User: The target is a DUF2007 domain-containing protein from Psychrobacter.

Target sequence: MTDQVDNWHKLARYDTNIQGELHANLLRNNDITVSLQPLSAMPGMNSGIVLWVQDTDLVHAKRILDSIDKDAASLPETDDDNGGTL

Starting nanobody: QVQLQESGGGLVQAGGSLRLSCTTSGFTSSIQAISWFRQAPGEEREFVGAIRSPSGSTYYADSVKGRFTISRDNAKNTFYLQMNSLKTEDTAVYYCAATVLYITNLSLEEFYDYWGQGTQVTVSS

The predicted pose of the binder on its target:
Amino acid sequence: MTDQVDNWHKLARYDTNIQGELHANLLRNNDITVSLQPLSAMPGMNSGIVLWVQDTDLVHAKRILDSIDKDAASLPETDDDNGGTL
Amino acid sequence: QVQLQESGGGLVQAGGSLRLSCTTSGFTSSIQAISWFRQAPGEEREFVGAIRSPSGSTYYADSVKGRFTISRDNAKNTFYLQMNSLKTEDTAVYYCAATVLYITNLSLEEFYDYWGQGTQVTVSS
């Protein structure tokens, strides 16, 4: 399956819509146009949501998402869930 | 054509060490994560650990923390799983898996699109 359709490229996959929307908003706040593609869901399955960006934004968007990983790693102790991921 | 190939499996006594390799080739997009999974006979495949390729951040299942270490050699397109203090319950076929997407849950096997064939690790008492 191709990761690119016209000028769009898959960037990320999330297991919840909320995670996808949070990252989509982060990217939009950095002037990156995004599209979210929900995958078909069945109860008990991890269908998820795919985030697309335009090809010209791909490198910039990757840097932003990589910085989230580093920030989460630097604050591991008091997250409501399990800190260090997201 | 994208390929992952594991190597380094074998027979080892409990308390011993092995290093597994996952050699990658044919990727046209940058790998975002490499993960190791294992499957013992009659059991479901389970997450062992992962590395996010850009950051180098590593994550491990509780059962292997402190004993297993994942690392990368960019010059050889190879990722390693160093397994120390091996126990008989570590006996399994070990698989490496890869994705070119950012994923939030590194432990979900369905998030990885590329898989190796597996290498057998047998730990005897």
């Amino acid at each position: 399956m191709t990761d690119q359709v016209d000028n769009w490229h898959k960037l990320a996959r999330y297991d919840t819509n909320i995670q996808g929307e949070l990252h989509a908003n982060l990217l939009r706040n950095n002037d990156i146009t995004v599209s979210l593609q929900p995958l078909s869901a069945m109860p008990g399955m991890n269908s998820g949501i795919v985030l697309w960006v335009q090809d010209t934004d791909l490198v910039h968007a990757k840097r932003i998402l990589d910085s989230i990983d580093k920030d989460a790693a630097s604050l591991p102790e008091t997250d409501d869930d399990n800190g260090g991921t997201l | 054509q994208v390929q992952l190939q594991e190597s380094g499996g074998g027979l080892v006594q409990a308390g011993g060490s092995l290093r597994l390799s996952c050699t990658t080739s044919g990727f046209t997009s940058s790998i975002q994560a490499i993960s190791w999974f294992r499957q013992a006979p009659g059991e479901e495949r389970e997450f062992v650990g992962a590395i996010r390729s850009p950051s180098g951040s590593t994550y491990y299942a509780d059962s292997v923390k402190g004993r297993f270490t994942i690392s990368r050699d960019n010059a050889k397109n190879t990722f390693y799983l160093q397994m120390n203090s091996l126990k008989t319950e570590d006996t399994a076929v070990y698989y490496c898996a890869a994705t070119v997407l950012y994923i939030t849950n590194l432990s979900l096997e369905e998030f990885y699109d590329y898989w190796g064939q597996g290498t057998q690790v047998t730990v005897s008492s």

Model: Every structure and effect described here is a computed prediction rather than a measurement.

User: What's p.Glu110Leu in the binder, numbering each chain sequentially, likely to do to binding?

Model: Likely diminish it sharply. Glu110, in CDR3, makes a backbone hydrogen bond to target Arg13 and a hydrogen bond to target Asn46. With leucine, no reliable binding pose emerges, perhaps because a hydrophobic side chain suits this polar spot poorly. The starting design remains the running best.

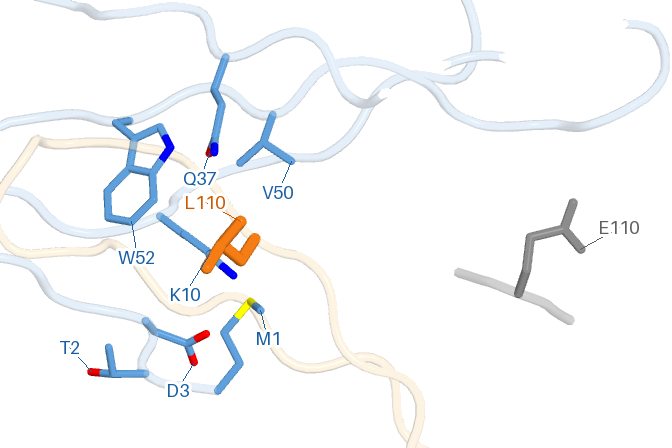
The p.Glu110Leu site is overlaid on the earlier pose, with the old side chain gray, the new one orange, and target residues including Asp3, Lys10 and Trp52 blue. In every panel, a dashed line is a polar contact in that particular model; the text goes by what most predictions agree on, which may be fewer bonds.

User: Should p.Ile34Leu/p.Ser57Asn/p.Leu108Ile be avoided?

Model: Yes, predicted binding drops steeply. Ile34 in CDR1 and Ser57 in CDR2 have no stable target contact, while Leu108 in CDR3 rests against target Asn46. The candidate cannot be placed with confidence, and the old contacts don't explain why such mild replacements cost so much.

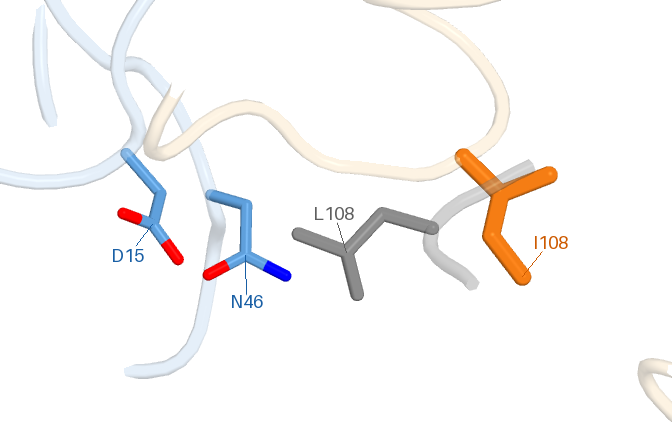
The p.Leu108Ile site is overlaid on the earlier pose, with target Asp15 and Asn46.

User: Does the p.Arg52Thr/p.Leu101Trp/p.Glu110Asn candidate hold the target more tightly?

Model: Seemingly not; its predicted grip loosens greatly. It changes three contact residues at once: Arg52 in CDR2, which forms a salt bridge with target Asp69; Leu101 in CDR3, which lies against target Lys10 and Leu11; and the hydrogen-bonding Glu110. No dependable pose remains. Lost charge or tryptophan's bulk could be responsible.

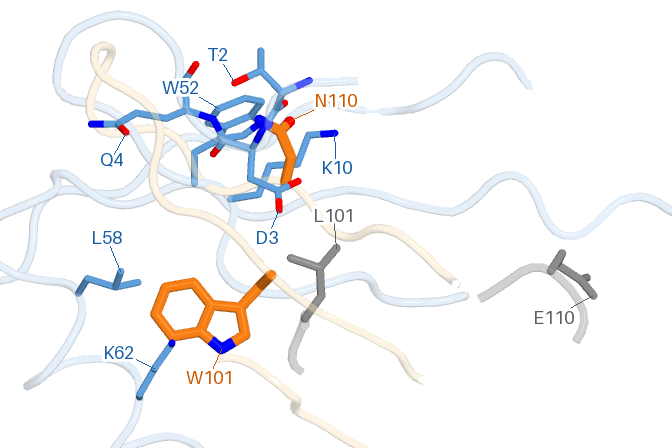
The p.Leu101Trp/p.Glu110Asn sites are overlaid on the earlier pose, with target residues including Lys10, Trp52 and Lys62.

User: Is it fair to say that p.Pro54Gly/p.Val100Glu/p.Leu101Asp outperforms the running best?

Model: No, it is predicted to underperform badly. Pro54 in CDR2 sits against target Asp66, and Val100 in CDR3 grazes target Asp3. The new pose is uncertain. Two added carboxylates, one removing Leu101's nonpolar packing, may be hard to accommodate, but no replacement is tested alone.

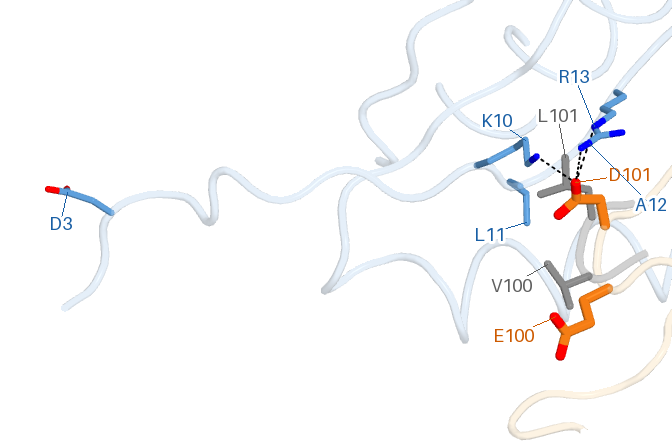
The p.Val100Glu/p.Leu101Asp sites appear with target Asp3 and Lys10 through Arg13.

User: Would p.Glu110Met be a gain or a loss for binding?

Model: A large predicted loss. As with leucine, a complex with hydrogen bonds to target Arg13 and Asn46 gives way to an unreliable pose. Methionine is long and flexible like glutamate, which suggests that polarity or charge matters more here than reach.

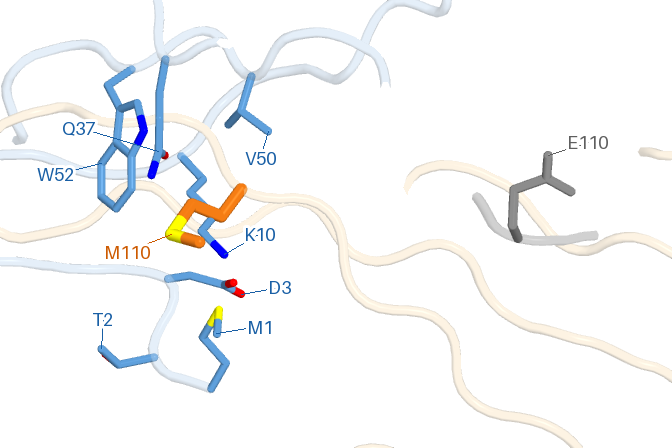
The p.Glu110Met site is overlaid on the earlier pose, with target residues including Asp3, Lys10 and Trp52.

User: Could p.Ser55Thr boost the binder's affinity?

Model: Yes, it likely boosts binding, and this candidate becomes the running best. Ser55 in CDR2 hydrogen-bonds to target Asp69, whereas threonine only brushes target Asp66 and Asp69. Elsewhere, binder Leu108 gains packing against target Asp15. The local contacts don't explain the gain, though threonine's branched side chain might steady the loop.

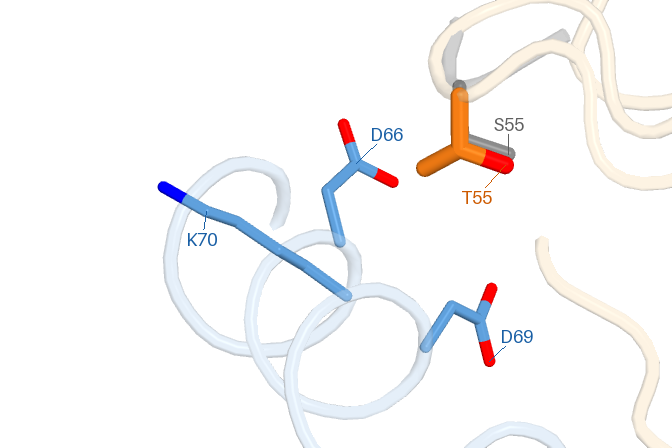
The p.Ser55Thr site appears with target Asp66, Asp69 and Lys70.

User: What's p.Gln32Asp/p.Ile103Leu/p.Leu108Ile likely to do to binding?

Model: Likely very little, so it isn't kept. Gln32 in CDR1 grazes target Lys62 and Asp66, and aspartate puts a like charge near the latter. In CDR3, Leu103 packs more fully against target Arg13 than isoleucine does, and Ile108 and Phe111 gain contact with target Asn46, but Glu110 loses its backbone hydrogen bond. These changes may cancel out.

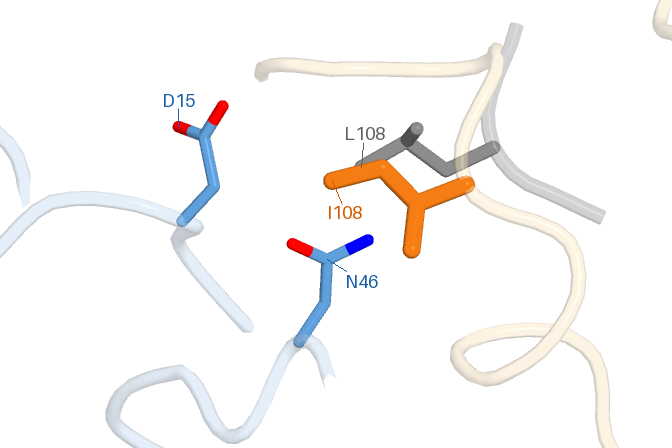
The p.Leu108Ile site appears with target Asp15 and Asn46.

User: Should p.Tyr59Trp be avoided?

Model: Yes, modelled binding falls sharply. Tyr59 in CDR2 has no consistent target contact in the running best, yet tryptophan leaves no credible pose. Contacts don't account for this; the larger ring may simply fit poorly.

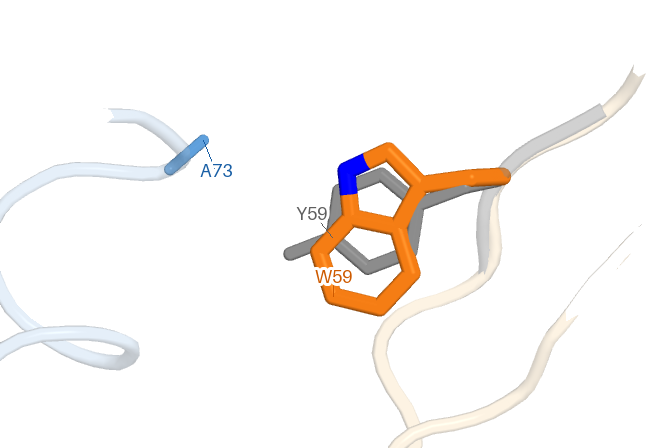
The p.Tyr59Trp site is overlaid on the earlier pose, with target Ala73.

User: Does the p.Gln32Asp/p.Ser57Asn/p.Leu108Ile candidate hold on more tightly?

Model: Seemingly not; its computed grip is far looser. Binder Asp32 again approaches target Asp66, Asn57 just reaches target Asp69, and Ile108 keeps leucine's contact with target Asp15. The pose moves, and binder Glu110 loses its backbone hydrogen bond to target Arg13. Charge repulsion and the missing bond may hurt more here because no new packing offsets them.

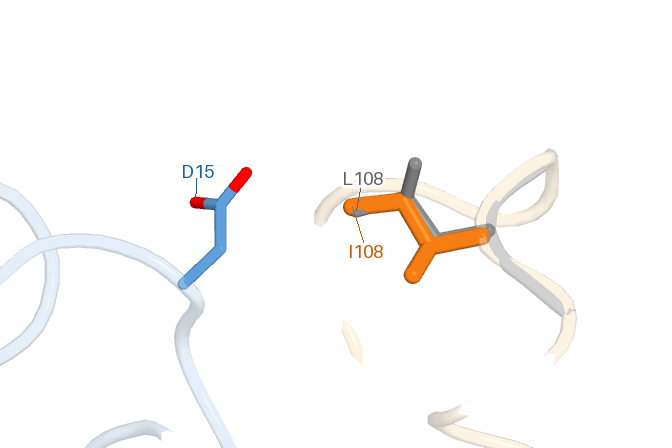
The p.Leu108Ile site appears with target Asp15, the old binder overlaid on the new pose.

User: Is it fair to say that p.Leu101Asn/p.Tyr102Leu/p.Phe111Ile outperforms the running best?

Model: No, it is expected to bind far worse. Binder Tyr102 pairs its backbone with those of target Leu11 and Arg13, as a neighbouring strand would. It also nestles against target Ala12, Tyr14, His23, Leu65 and Asp69, hydrogen-bonding to the last. Binder Phe111 covers target Arg13 through Asp15. Removing both rings and making position 101 polar plausibly strips away central CDR3 packing, and no trustworthy pose remains.

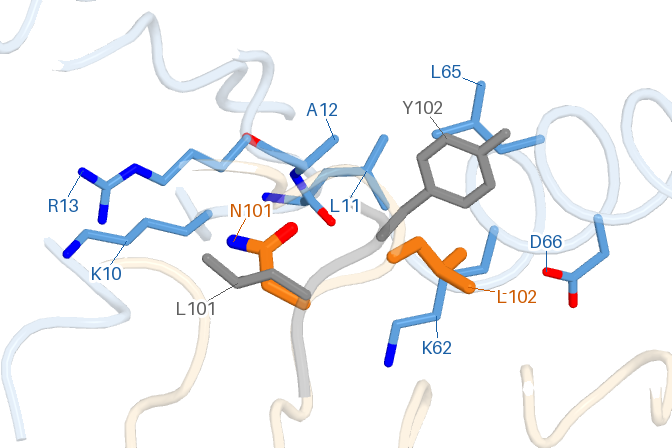
The p.Leu101Asn/p.Tyr102Leu sites are overlaid on the earlier pose, with target residues including Leu11, Arg13 and Leu65.

User: Would p.Tyr59Phe/p.Leu101Tyr/p.Tyr102Phe be a gain or a loss?

Model: A heavy predicted loss, with no convincing pose. Binder positions 59 and 102 keep their rings but lose their hydroxyls, while position 101 grows bulkier beside target Lys10 and Leu11. Crowding there, or losing Tyr102's hydrogen bond to target Asp69, could contribute, but the effects can't be separated.

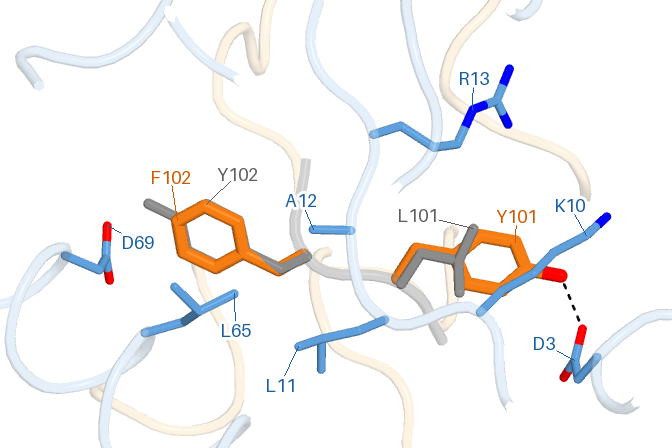
The p.Leu101Tyr/p.Tyr102Phe sites appear with target residues including Lys10, Leu11, Leu65 and Asp69.

User: Could p.Pro54Gly/p.Leu106Phe/p.Leu108Ile boost affinity?

Model: Yes, it likely boosts binding greatly, and all three join Thr55 in the running best. Gly54 only skims target Asp66, where proline packs. Position 106 in CDR3 has no stable target contact before or after, and Ile108 stays against target Asp15. The pose shifts, however, and binder Thr55, Ser57 and Tyr59 now all hydrogen-bond to target Asp69. Glycine's flexibility may help CDR2 settle there, though no single replacement can take the credit.

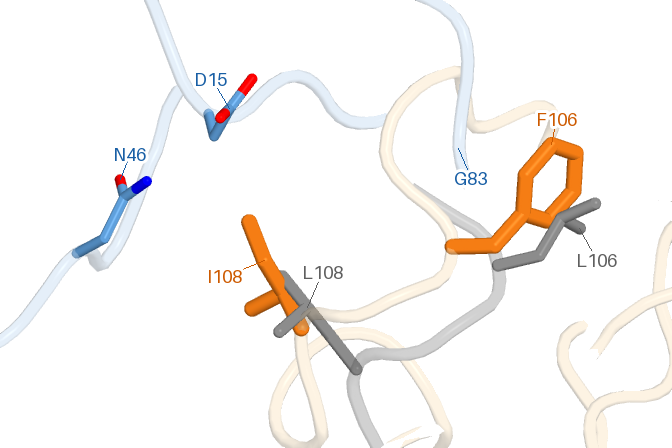
The p.Leu106Phe/p.Leu108Ile sites appear with target Asp15, Asn46 and Gly83.

User: What's p.Arg52Lys/p.Tyr59His/p.Phe111Ile likely to do to binding?

Model: Likely diminish it severely. Lys52 preserves the salt bridge to target Asp69, but His59 loses tyrosine's hydrogen bond to that residue. Ile111 touches target Arg13 without reaching Tyr14 or Asp15 as phenylalanine does. Binder Tyr102 gains contact with target Asp69 in the altered pose, apparently too little to make up for the two smaller side chains at 59 and 111.

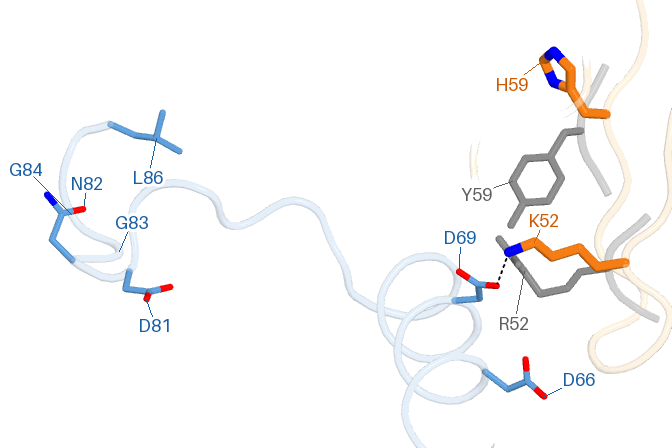
The p.Arg52Lys/p.Tyr59His sites appear with target residues including Asp66, Asp69 and Asp81.

User: Should p.Thr55Ser/p.Glu110Ser/p.Phe111Asp be avoided?

Model: Yes, predicted binding drops. Ser55 keeps the hydrogen bond to target Asp69 but loses packing against Asp66, while Ser110 retains the backbone bond to target Arg13. Asp111 merely grazes target Arg13, and binder Ile108 leaves target Asp15 as the pose moves. Since those hydrogen bonds survive, lost packing is a plausible cause.

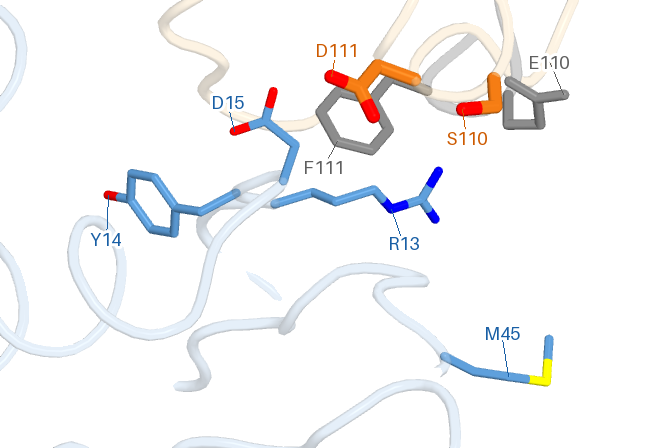
The p.Glu110Ser/p.Phe111Asp sites appear with target Arg13, Tyr14, Asp15 and Met45.

User: Does the p.Thr55Ser/p.Phe106Leu/p.Ile108Leu candidate hold on more tightly?

Model: Seemingly not; its modelled grip weakens greatly. In a shifted pose, Ser55 touches target Asp69 without threonine's hydrogen bond or its packing against target Asp66. Leu108 hardly reaches target Asp15, and position 106 still lacks a steady partner. This candidate is the starting design plus Gly54, so glycine alone doesn't reproduce the running best's advantage.

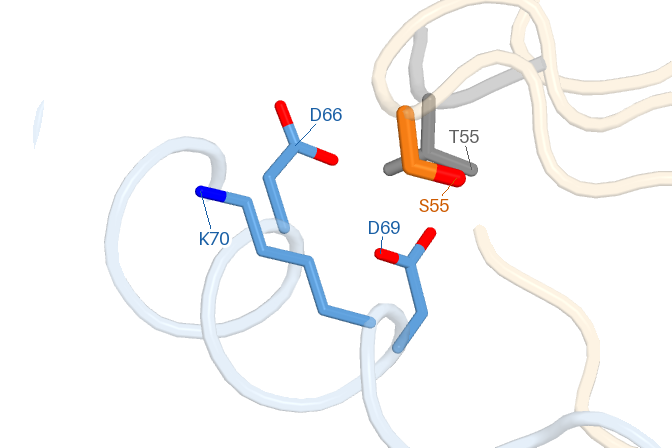
The p.Thr55Ser site appears with target Asp66, Asp69 and Lys70.

User: Is it fair to say that p.Gln32Asp/p.Ser57Asn/p.Glu109Pro outperforms the running best?

Model: Yes, it is predicted to bind better, and all three are kept. Where Gln32 brushes target Lys62, Asp32 forms a salt bridge, despite the nearby negative charge of target Asp66. Asn57 keeps serine's hydrogen bond to target Asp69. Position 109 has no stable target contact either way, though proline may stiffen CDR3.

As the pose adjusts, binder Thr55 gains packing against target Asp69 and binder Tyr59 against target Ala73, while binder Tyr102 leaves target Tyr14 and His23. Asp32 and Asn57 also occur together in a much poorer candidate, so their value seems to depend on the surrounding sequence.

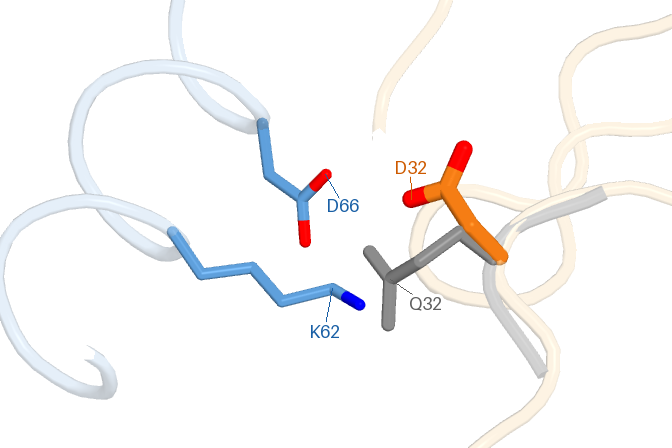
The p.Gln32Asp site appears with target Lys62 and Asp66.

User: Which design is best overall?

Model: That last candidate, with a confident modelled interface and far better predicted binding than the start. It carries p.Gln32Asp/p.Pro54Gly/p.Ser55Thr/p.Ser57Asn/p.Leu106Phe/p.Leu108Ile/p.Glu109Pro.

Final sequence: QVQLQESGGGLVQAGGSLRLSCTTSGFTSSIDAISWFRQAPGEEREFVGAIRSGTGNTYYADSVKGRFTISRDNAKNTFYLQMNSLKTEDTAVYYCAATVLYITNFSIPEFYDYWGQGTQVTVSS

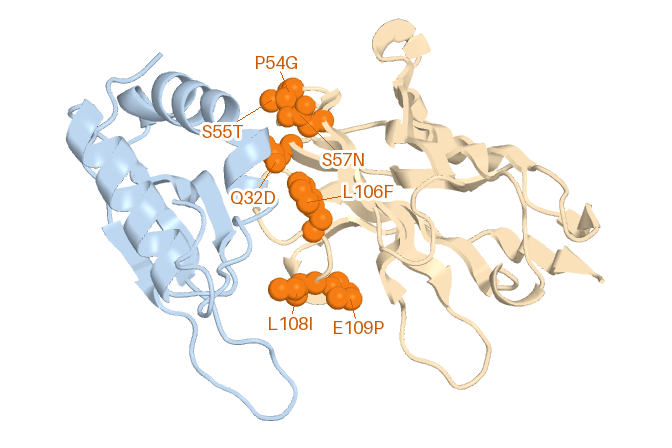
The whole final complex shows the target in pale blue and the binder in pale orange, with side chains that differ from the start as orange spheres.

User: What does this target want from a binder?

Model: The predictions favor a CDR3 lying along target Lys10 through Asp15. That means a medium-sized hydrophobic Leu101, Tyr102 pairing with the target strand and reaching target Leu65, Ile108 against target Asp15, a polar Glu110, and an aromatic Phe111 spanning target Arg13 through Asp15.

On the target helix, they favor surrounding Asp69 with the binder's positive Arg52 and hydrogen-bonding Thr55, Asn57 and Tyr59, while binder Asp32 pairs with target Lys62. Binder Gly54, Phe106 and Pro109 may help indirectly by shaping the loops.

They disfavor hydrophobic leucine or methionine at binder position 110 and tryptophan at 59. Combinations that replace Arg52, Leu101, Tyr102 or Phe111 also fare poorly, so the predictions favor preserving those contacts and varying the loop positions around them.